Fitting a nanobody to the ParE surface

A tryptophan on a strand, beside helices bearing both hydrophobic and charged side chains, is the landmark of this site on ParE, a plasmid stabilization system protein from Pseudomonadota. The binder is a nanobody of 126 residues. Every structure and binding effect described here is predicted by computation, and none is measured.

Target sequence: MQLEWTQFALQDVERLSKFLFIRNPEAARKVVIMLADAPEMLLLHPQVGPPDESWYPREVRSLFVGSYEMIYELTDSHIIILRIWHTKEDR

Starting nanobody: EVQLVESGGGLVQPGGSLRLSCAASGRTDSTNAMAWFRQAPGQEREFVAGILLLGDITLYADSVRGRFTNSRDNSKNTLYLQMNSLRAEDTAVYYCAASNFFGYSHMNNPDRYDYWGQGTLVTVSS

In silico complex, binder last:
Amino acid sequence: MQLEWTQFALQDVERLSKFLFIRNPEAARKVVIMLADAPEMLLLHPQVGPPDESWYPREVRSLFVGSYEMIYELTDSHIIILRIWHTKEDR
Amino acid sequence: EVQLVESGGGLVQPGGSLRLSCAASGRTDSTNAMAWFRQAPGQEREFVAGILLLGDITLYADSVRGRFTNSRDNSKNTLYLQMNSLRAEDTAVYYCAASNFFGYSHMNNPDRYDYWGQGTLVTVSS
């Protein structure tokens, strides 16, 4: 089982950290570290996040990390981080 | 597939400076961490400095903190290690490594790196 990040997910982390950096650079640094480390638990518990069945037949799930939601896809061989949103932002 | 090529090694006197370069090529769009490791004769490979490319977050071994600086050129996929105030103990083959996997807490673990360069020799001698 391999963990991947889409370019959109990488851009989401950058966007979220830049927003926070204006107010608190140390908090922005901690958020990047937290989001970077969080998906590793999915290697042990790939189905821990609640599914979003609107993506059927793709198995897409959410991992909630602090104030953020990481949207991921689960396949036979990969866990793919698709997008990351702040829980209070519009999609 | 990612290829890593180190350069900039050489002979330098104690207190001197060198700048190492690591050029990455191939499928670098999924590379998320890069690091420098070093290995002296008869010793285990040792973490020197790493950078999480997301957010440009750096980590340094205690033995080099304040003397070495990681930086990168985003347009050229190149990682640099500026080494100042060199000591005899810094003599080693320096290796560049890269990972497709994210994880700040794993940057100092050589087992987490998928791609390695051939190494460049740094000799610090009086």
């Amino acid at each position: 089982m391999q963990l991947e990040w889409t370019q959109f997910a990488l851009q989401d982390v950058e966007r979220l950290s830049k927003f926070l950096f204006i107010r608190n650079p140390e908090a922005a640094r901690k958020v990047v570290i937290m989001l970077a480390d969080a998906p590793e638990m999915l290697l042990l518990h790939p189905q821990v996040g609640p599914p979003d069945e609107s993506w059927y037949p793709r198995e897409v799930r959410s991992l909630f990390v602090g104030s953020y939601e990481m949207i991921y896809e689960l396949t036979d061989s990969h866990i793919i981080i698709l997008r990351i949103w702040h829980t209070k932002e519009d999609r | 597939e990612v290829q890593l090529v180190e350069s900039g090694g050489g002979l330098v006197q104690p207190g001197g400076s060198l700048r190492l370069s690591c050029a990455a090529s191939g499928r670098t769009d999924s590379t998320n961490a890069m690091a420098w490791f070093r290995q002296a004769p008869g010793q285990e490979r040792e973490f020197v400095a790493g950078i999480l490319l997301l957010g440009d977050i750096t980590l340094y071994a205690d033995s080099v903190r304040g003397r070495f600086t990681n930086s990168r050129d985003n347009s050229k996929n190149t990682l640099y290690l500026q080494m100042n105030s060199l000591r005899a103990e810094d003599t080693a083959v320096y290796y560049c490594a890269a990972s497709n996997f994210f994880g700040y807490s794993h940057m100092n673990n050589p087992d987490r790196y998928d791609y390695w360069g051939q190494g460049t020799l740094v000799t610090v001698s009086s």

Numbering runs sequentially along each chain, not by an antibody scheme, and all mutations are in the nanobody. Initially, Leu54 and Ile57 of its CDR2 loop lie against the target's helices. In CDR3, Phe101 and Phe102 make hydrophobic contacts, Phe102 with the landmark Trp5, while Tyr104, Ser105, His106 and Arg112 meet target Asp37 and Glu40. Each mutant is built from, and compared with, the best design so far, at first the starting nanobody.

If F102I, G103N and Y104F are introduced, the predicted verdict for binding is a large impairment. Originally, Phe102 rests on target Trp5, Leu10 and Ala36, Gly103 grazes Ala36 and Asp37, and Tyr104 lies against Ile33 while its backbone hydrogen-bonds to Asp37. The mutant has no reliable pose. Shrinking the aromatic residue at 102 or crowding 103 could be responsible, but the effects cannot be separated.

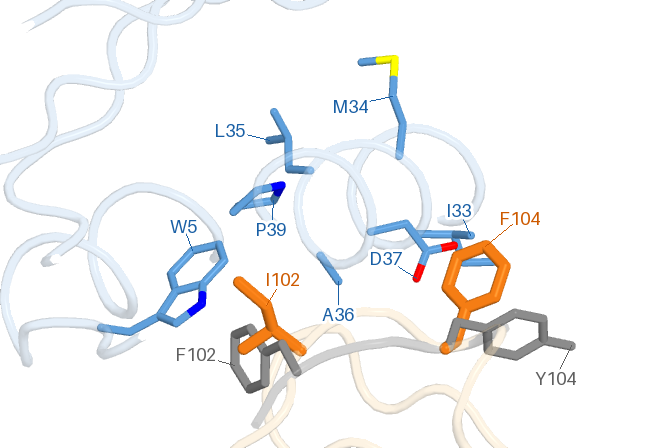
Y104F and F102I overlaid on the earlier pose near target Trp5, Ile33, Ala36 and Asp37, with old side chains gray, new ones orange and target residues blue. Dashes in these pictures mark polar contacts in a single prediction; a bond that most other predictions lack is treated as absent in the text.

Swap in I57V, G103D and Y104E, and the nanobody ends up a much weaker binder in the prediction. Ile57 normally nestles against target Arg29, Val32 and Ile33; the mutant cannot be placed confidently. New carboxylates at 103 and 104 might be repelled by target Asp37, if the loop stays put.

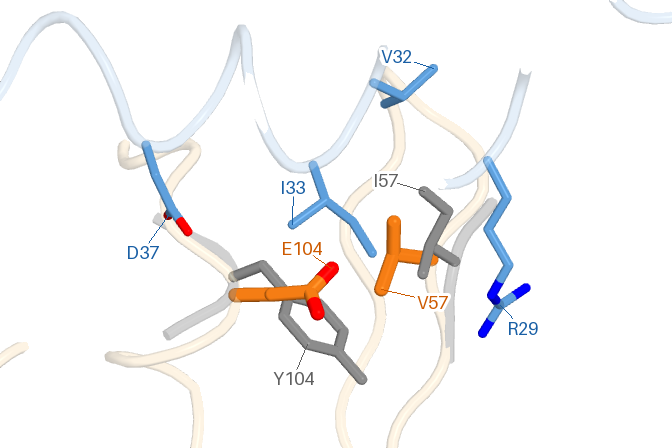
I57V and Y104E overlaid on the earlier pose beside target Arg29, Val32, Ile33 and Asp37.

What I57L, F101N and Y104F are expected to do to binding is weaken it. Polar asparagine replaces a ring that lay on target Leu3, Glu40 and Leu43, residue 57 changes its branching, and residue 104 loses its hydroxyl. Without a dependable pose, no single cause emerges.

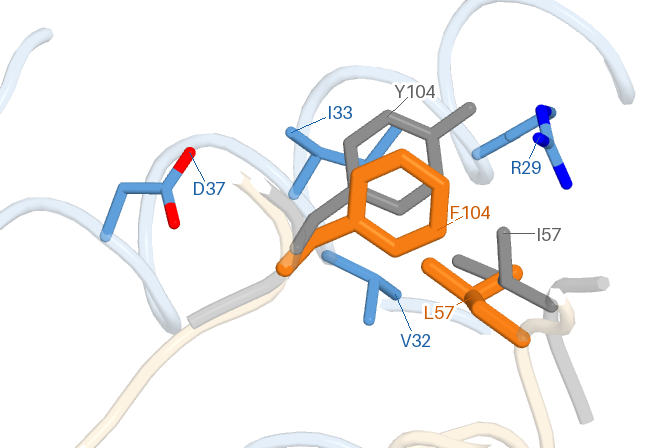
Y104F and I57L with target Arg29, Val32, Ile33 and Asp37.

The pair N32P and Y104I lowers predicted affinity, and the pose is again uncertain. Asn32, in CDR1, only brushes target Trp5 and Leu10, but proline could constrain its loop. Isoleucine at 104 branches close to the backbone and may cover target Ile33 less well than a flat ring.

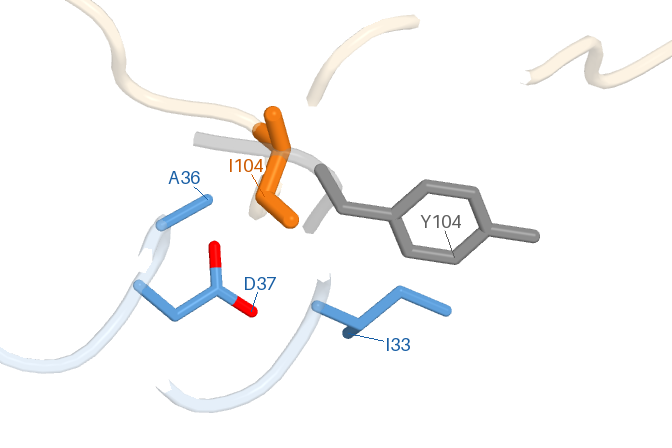
Y104I overlaid on the earlier pose near target Ile33, Ala36 and Asp37.

With D29G and Y104I, the computed verdict is impairment, with no trustworthy pose. Asp29 of CDR1 has only a glancing contact with target Gln7. Suspicion falls on the recurring Y104I, although glycine could also loosen CDR1.

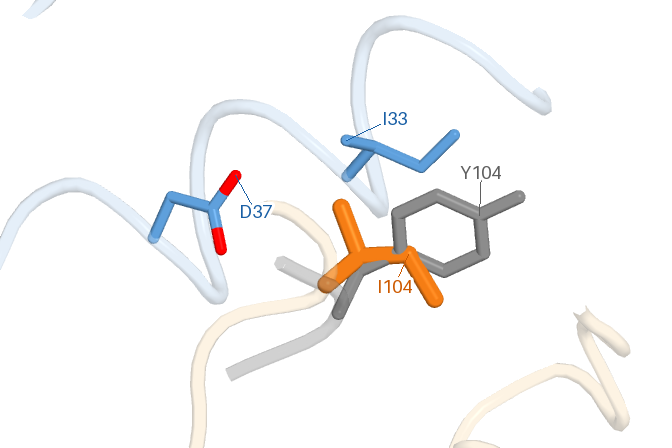
Y104I beside target Ile33 and Asp37.

Swap in G103M and S105G, and the modelled binder becomes far weaker, with no clear placement. Ser105 bonds to target Asp37 through its backbone, which glycine could also do in principle. Methionine, however, needs room near target Ala36 that Gly103 does not, and the new glycine may make the loop floppier.

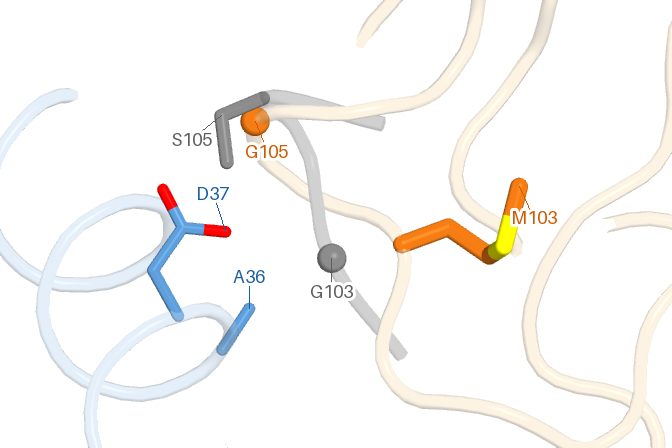
S105G and G103M overlaid on the earlier pose at target Ala36 and Asp37.

Together, N32I, I57V and Y104I weaken predicted binding and leave the pose unresolved. Residue 32 turns hydrophobic, while both 57 and 104, which share target Ile33, get smaller. Y104I has now appeared repeatedly in weaker mutants, though never alone.

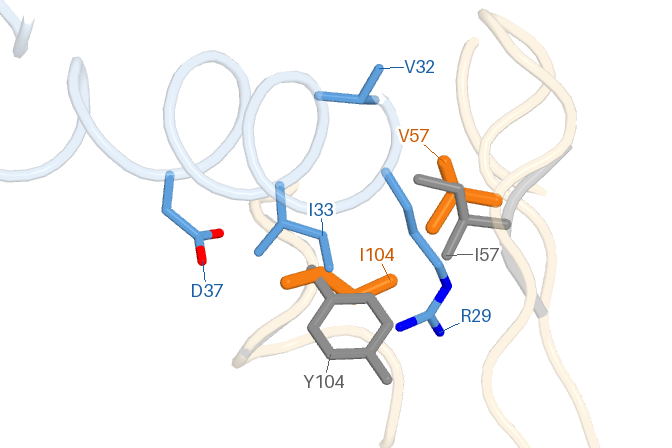
Y104I and I57V near target Arg29, Val32, Ile33 and Asp37.

The set L54F, F101A and Y104D leaves predicted affinity about as it is, but the nanobody sits differently. Leu54 lay on target Leu10, Val13 and Val32, whereas Phe54 meets Arg29 and Val32. Ala101 makes no lasting contact, and Asp104 trades target Ile33 and Asp37 for a salt bridge with Lys18. Tyr104 is thus replaceable in another pose, which says little about the original one. The mutant is not kept.

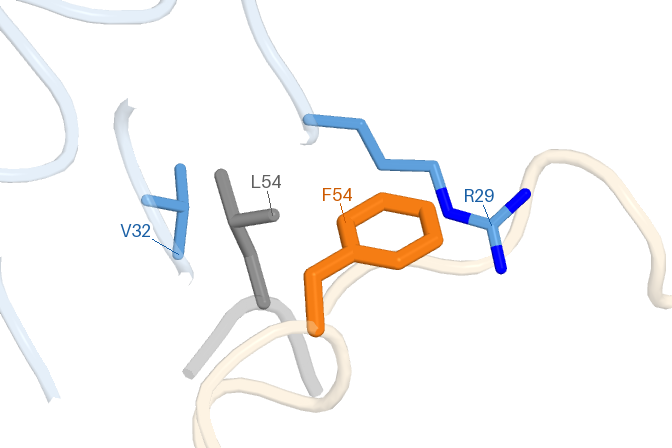
L54F beside target Arg29 and Val32, with the old binder overlaid on the new pose.

If L52I and F102L are introduced, the predicted verdict is essentially no change. In CDR2, residue 52 loses its faint touch on target Ala36, and Leu54 leaves Val32. Leu102 gives up target Trp5, Leu10 and Ala36 and merely skims Glu40. Compensation may come from its neighbours: Phe101 now reaches target Trp5 and Pro39, and the Gly103 backbone hydrogen-bonds to Glu40. The starting design stays.

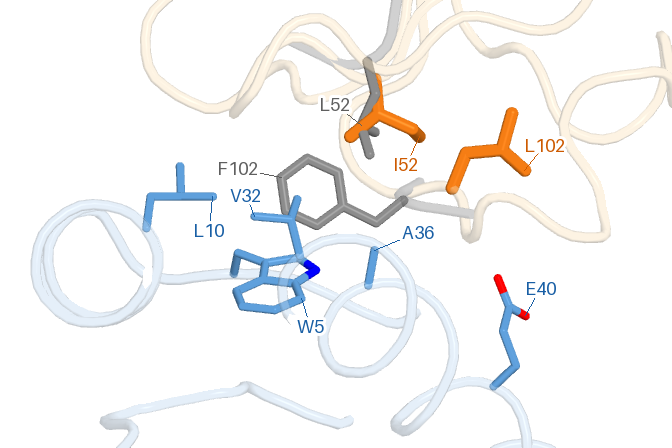
F102L and L52I among target Trp5, Leu10, Val32, Ala36 and Glu40.

Swap in D29E, G103F and R112L, and the nanobody ends up a weaker predicted binder, lacking a credible pose. Residue 29 merely lengthens, but a ring at 103 could crowd target Ala36 and Asp37, and leucine cannot form the salt bridge that Arg112 of CDR3 makes with Glu40.

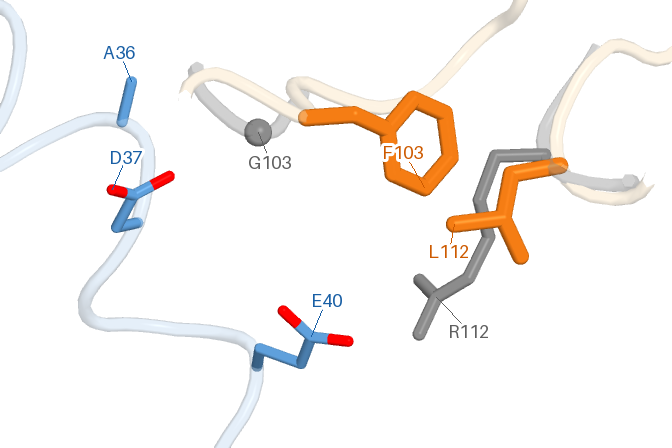
G103F and R112L overlaid on the earlier pose by target Ala36, Asp37 and Glu40.

The combination D29P, F101L and S105T is expected to leave binding much as it is. Pro29 drops the light contact with target Gln7, and Leu101 keeps Leu3 and Leu43 but loses Glu40. Thr105 retains the backbone bond to target Asp37 and adds another hydrogen bond to it. These positions appear to tolerate such changes, but none is carried forward.

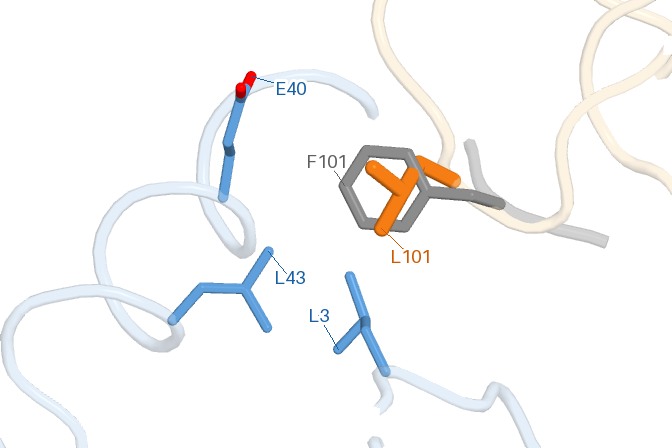
F101L with target Leu3, Glu40 and Leu43.

The pair D29S and H106R greatly improves predicted affinity. Ser29 grazes target Gln7 just as aspartate did. At 106, histidine's hydrogen bond to target Glu40 becomes a salt bridge, with packing preserved. Leu54 also gains target Glu14 and Phe102 gains Val13, while Phe101 leaves Leu3. Arginine, more reliably positive than histidine, is the likelier cause, though removing a negative charge at 29 may also help near this acidic surface. This becomes the best design so far.

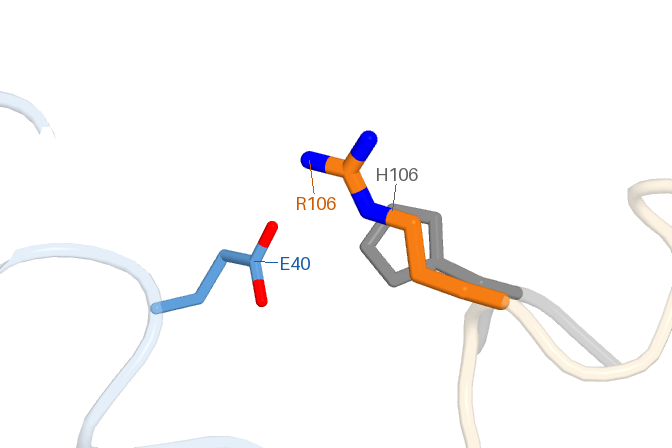
H106R beside target Glu40.

If N32T, F101Y and G103Y are added, the computed verdict is a large impairment. Residue 32 still just brushes target Leu10, residue 101 shifts its slight contact from Glu40 to Leu3, and Tyr103 presses on Glu40 instead of skimming Ala36 and Asp37. These contacts do not clearly explain the loss, though the ring might disturb the charge pairing at Glu40. Every mutant replacing Gly103 has fared worse, always with other mutations present.

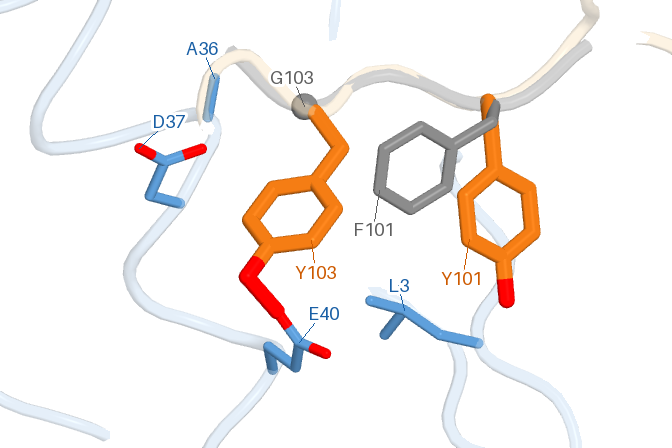
G103Y and F101Y with target Leu3, Ala36, Asp37 and Glu40.

Swap in T31V, L54Y and I57V, and the nanobody ends up a stronger predicted binder. Residue 31 of CDR1 has no persistent target contact before or after, and Val57 keeps target Arg29, Val32 and Ile33. Residue 54 moves from target Val13, Glu14 and Val32 to lie on Leu10 and hydrogen-bond to Gln7, while Ser105 loses a hydrogen bond to Asp37. Tyrosine's ring and hydroxyl plausibly suit this mixed hydrophobic and polar spot, although its effect is not isolated. All three mutations join the best design so far.

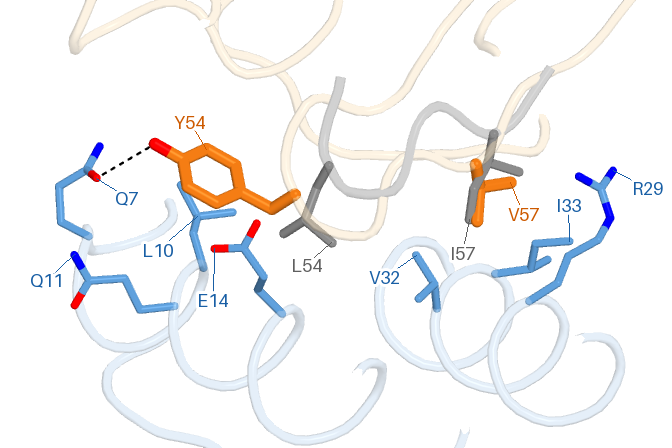
L54Y and I57V with target Gln7, Leu10, Arg29, Val32 and Ile33.

What L52Y and T58S do to modelled binding is weaken it sharply. In CDR2, Ser58 preserves threonine's backbone hydrogen bond to target Arg29, while Tyr52 loses leucine's light contacts with Val32 and Ala36. Tyr54 gains target Gln11; Tyr104 gains Val32 and Ala36 but loses a hydrogen bond to Arg29. The bulkier residue at 52 may be displacing its neighbours, so that extra packing comes at a cost.

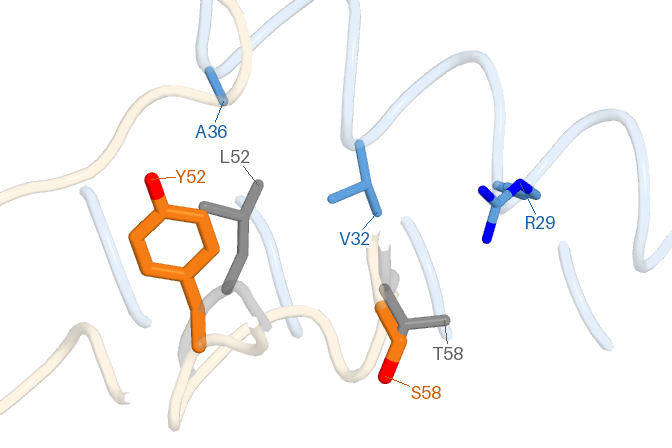
T58S and L52Y near target Arg29, Val32 and Ala36.

The set L53R, G55H and S105R lowers predicted affinity. In CDR2, Arg53 loses leucine's slight touch on target Glu14. His55 packs against target Ser17 and Phe21 and hydrogen-bonds to Ser17, where glycine only skimmed the surface. Arg105 keeps the backbone bond to target Asp37 and adds packing and a salt bridge. However, Tyr54 exchanges its Gln7 bond and Leu10 packing for Val13 and a bond to the Leu10 backbone, and Thr58 lets go of target Arg29. A shifted CDR2 may cost more than the new contacts repay.

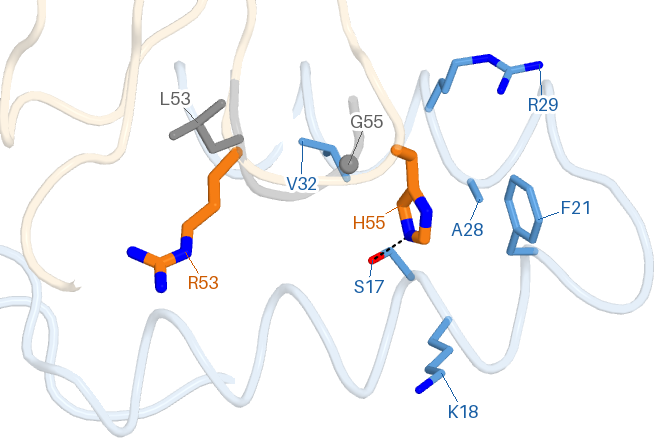
G55H and L53R near target Ser17, Phe21 and Val32, with the old binder overlaid on the new pose.

The best design overall carries D29S, T31V, L54Y, I57V and H106R. It is predicted to bind far better than the starting nanobody, with a confidently modelled interface.

Final nanobody: EVQLVESGGGLVQPGGSLRLSCAASGRTSSVNAMAWFRQAPGQEREFVAGILLYGDVTLYADSVRGRFTNSRDNSKNTLYLQMNSLRAEDTAVYYCAASNFFGYSRMNNPDRYDYWGQGTLVTVSS

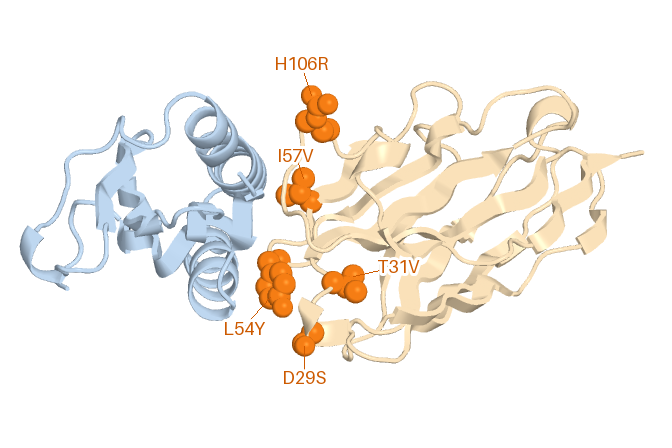
The final complex, with the target pale blue, the binder pale orange and side chains that differ from the start as orange spheres.

The predictions favor hydrophobic packing flanked by complementary charges. Phe102 covers target Trp5, Leu10, Val13 and Ala36, and a compact hydrophobic residue at 57 meets Arg29, Val32 and Ile33. Tyrosines suit the mixed spots: Tyr54 at target Leu10 and Gln7, and Tyr104 at Ile33 and Arg29. Positive side chains answer the acids, with Arg106 and Arg112 on target Glu40 and framework Lys76 on Glu14. Backbone hydrogen bonds tie residues 104 and 105 to target Asp37, and Thr58 to Arg29.

With the caution that mutations always came in groups, the predictions argue against replacing Gly103, putting isoleucine at 104, or adding bulk at 52 and 55. They favor new contacts that leave the existing ones of CDR2 and CDR3 largely in place.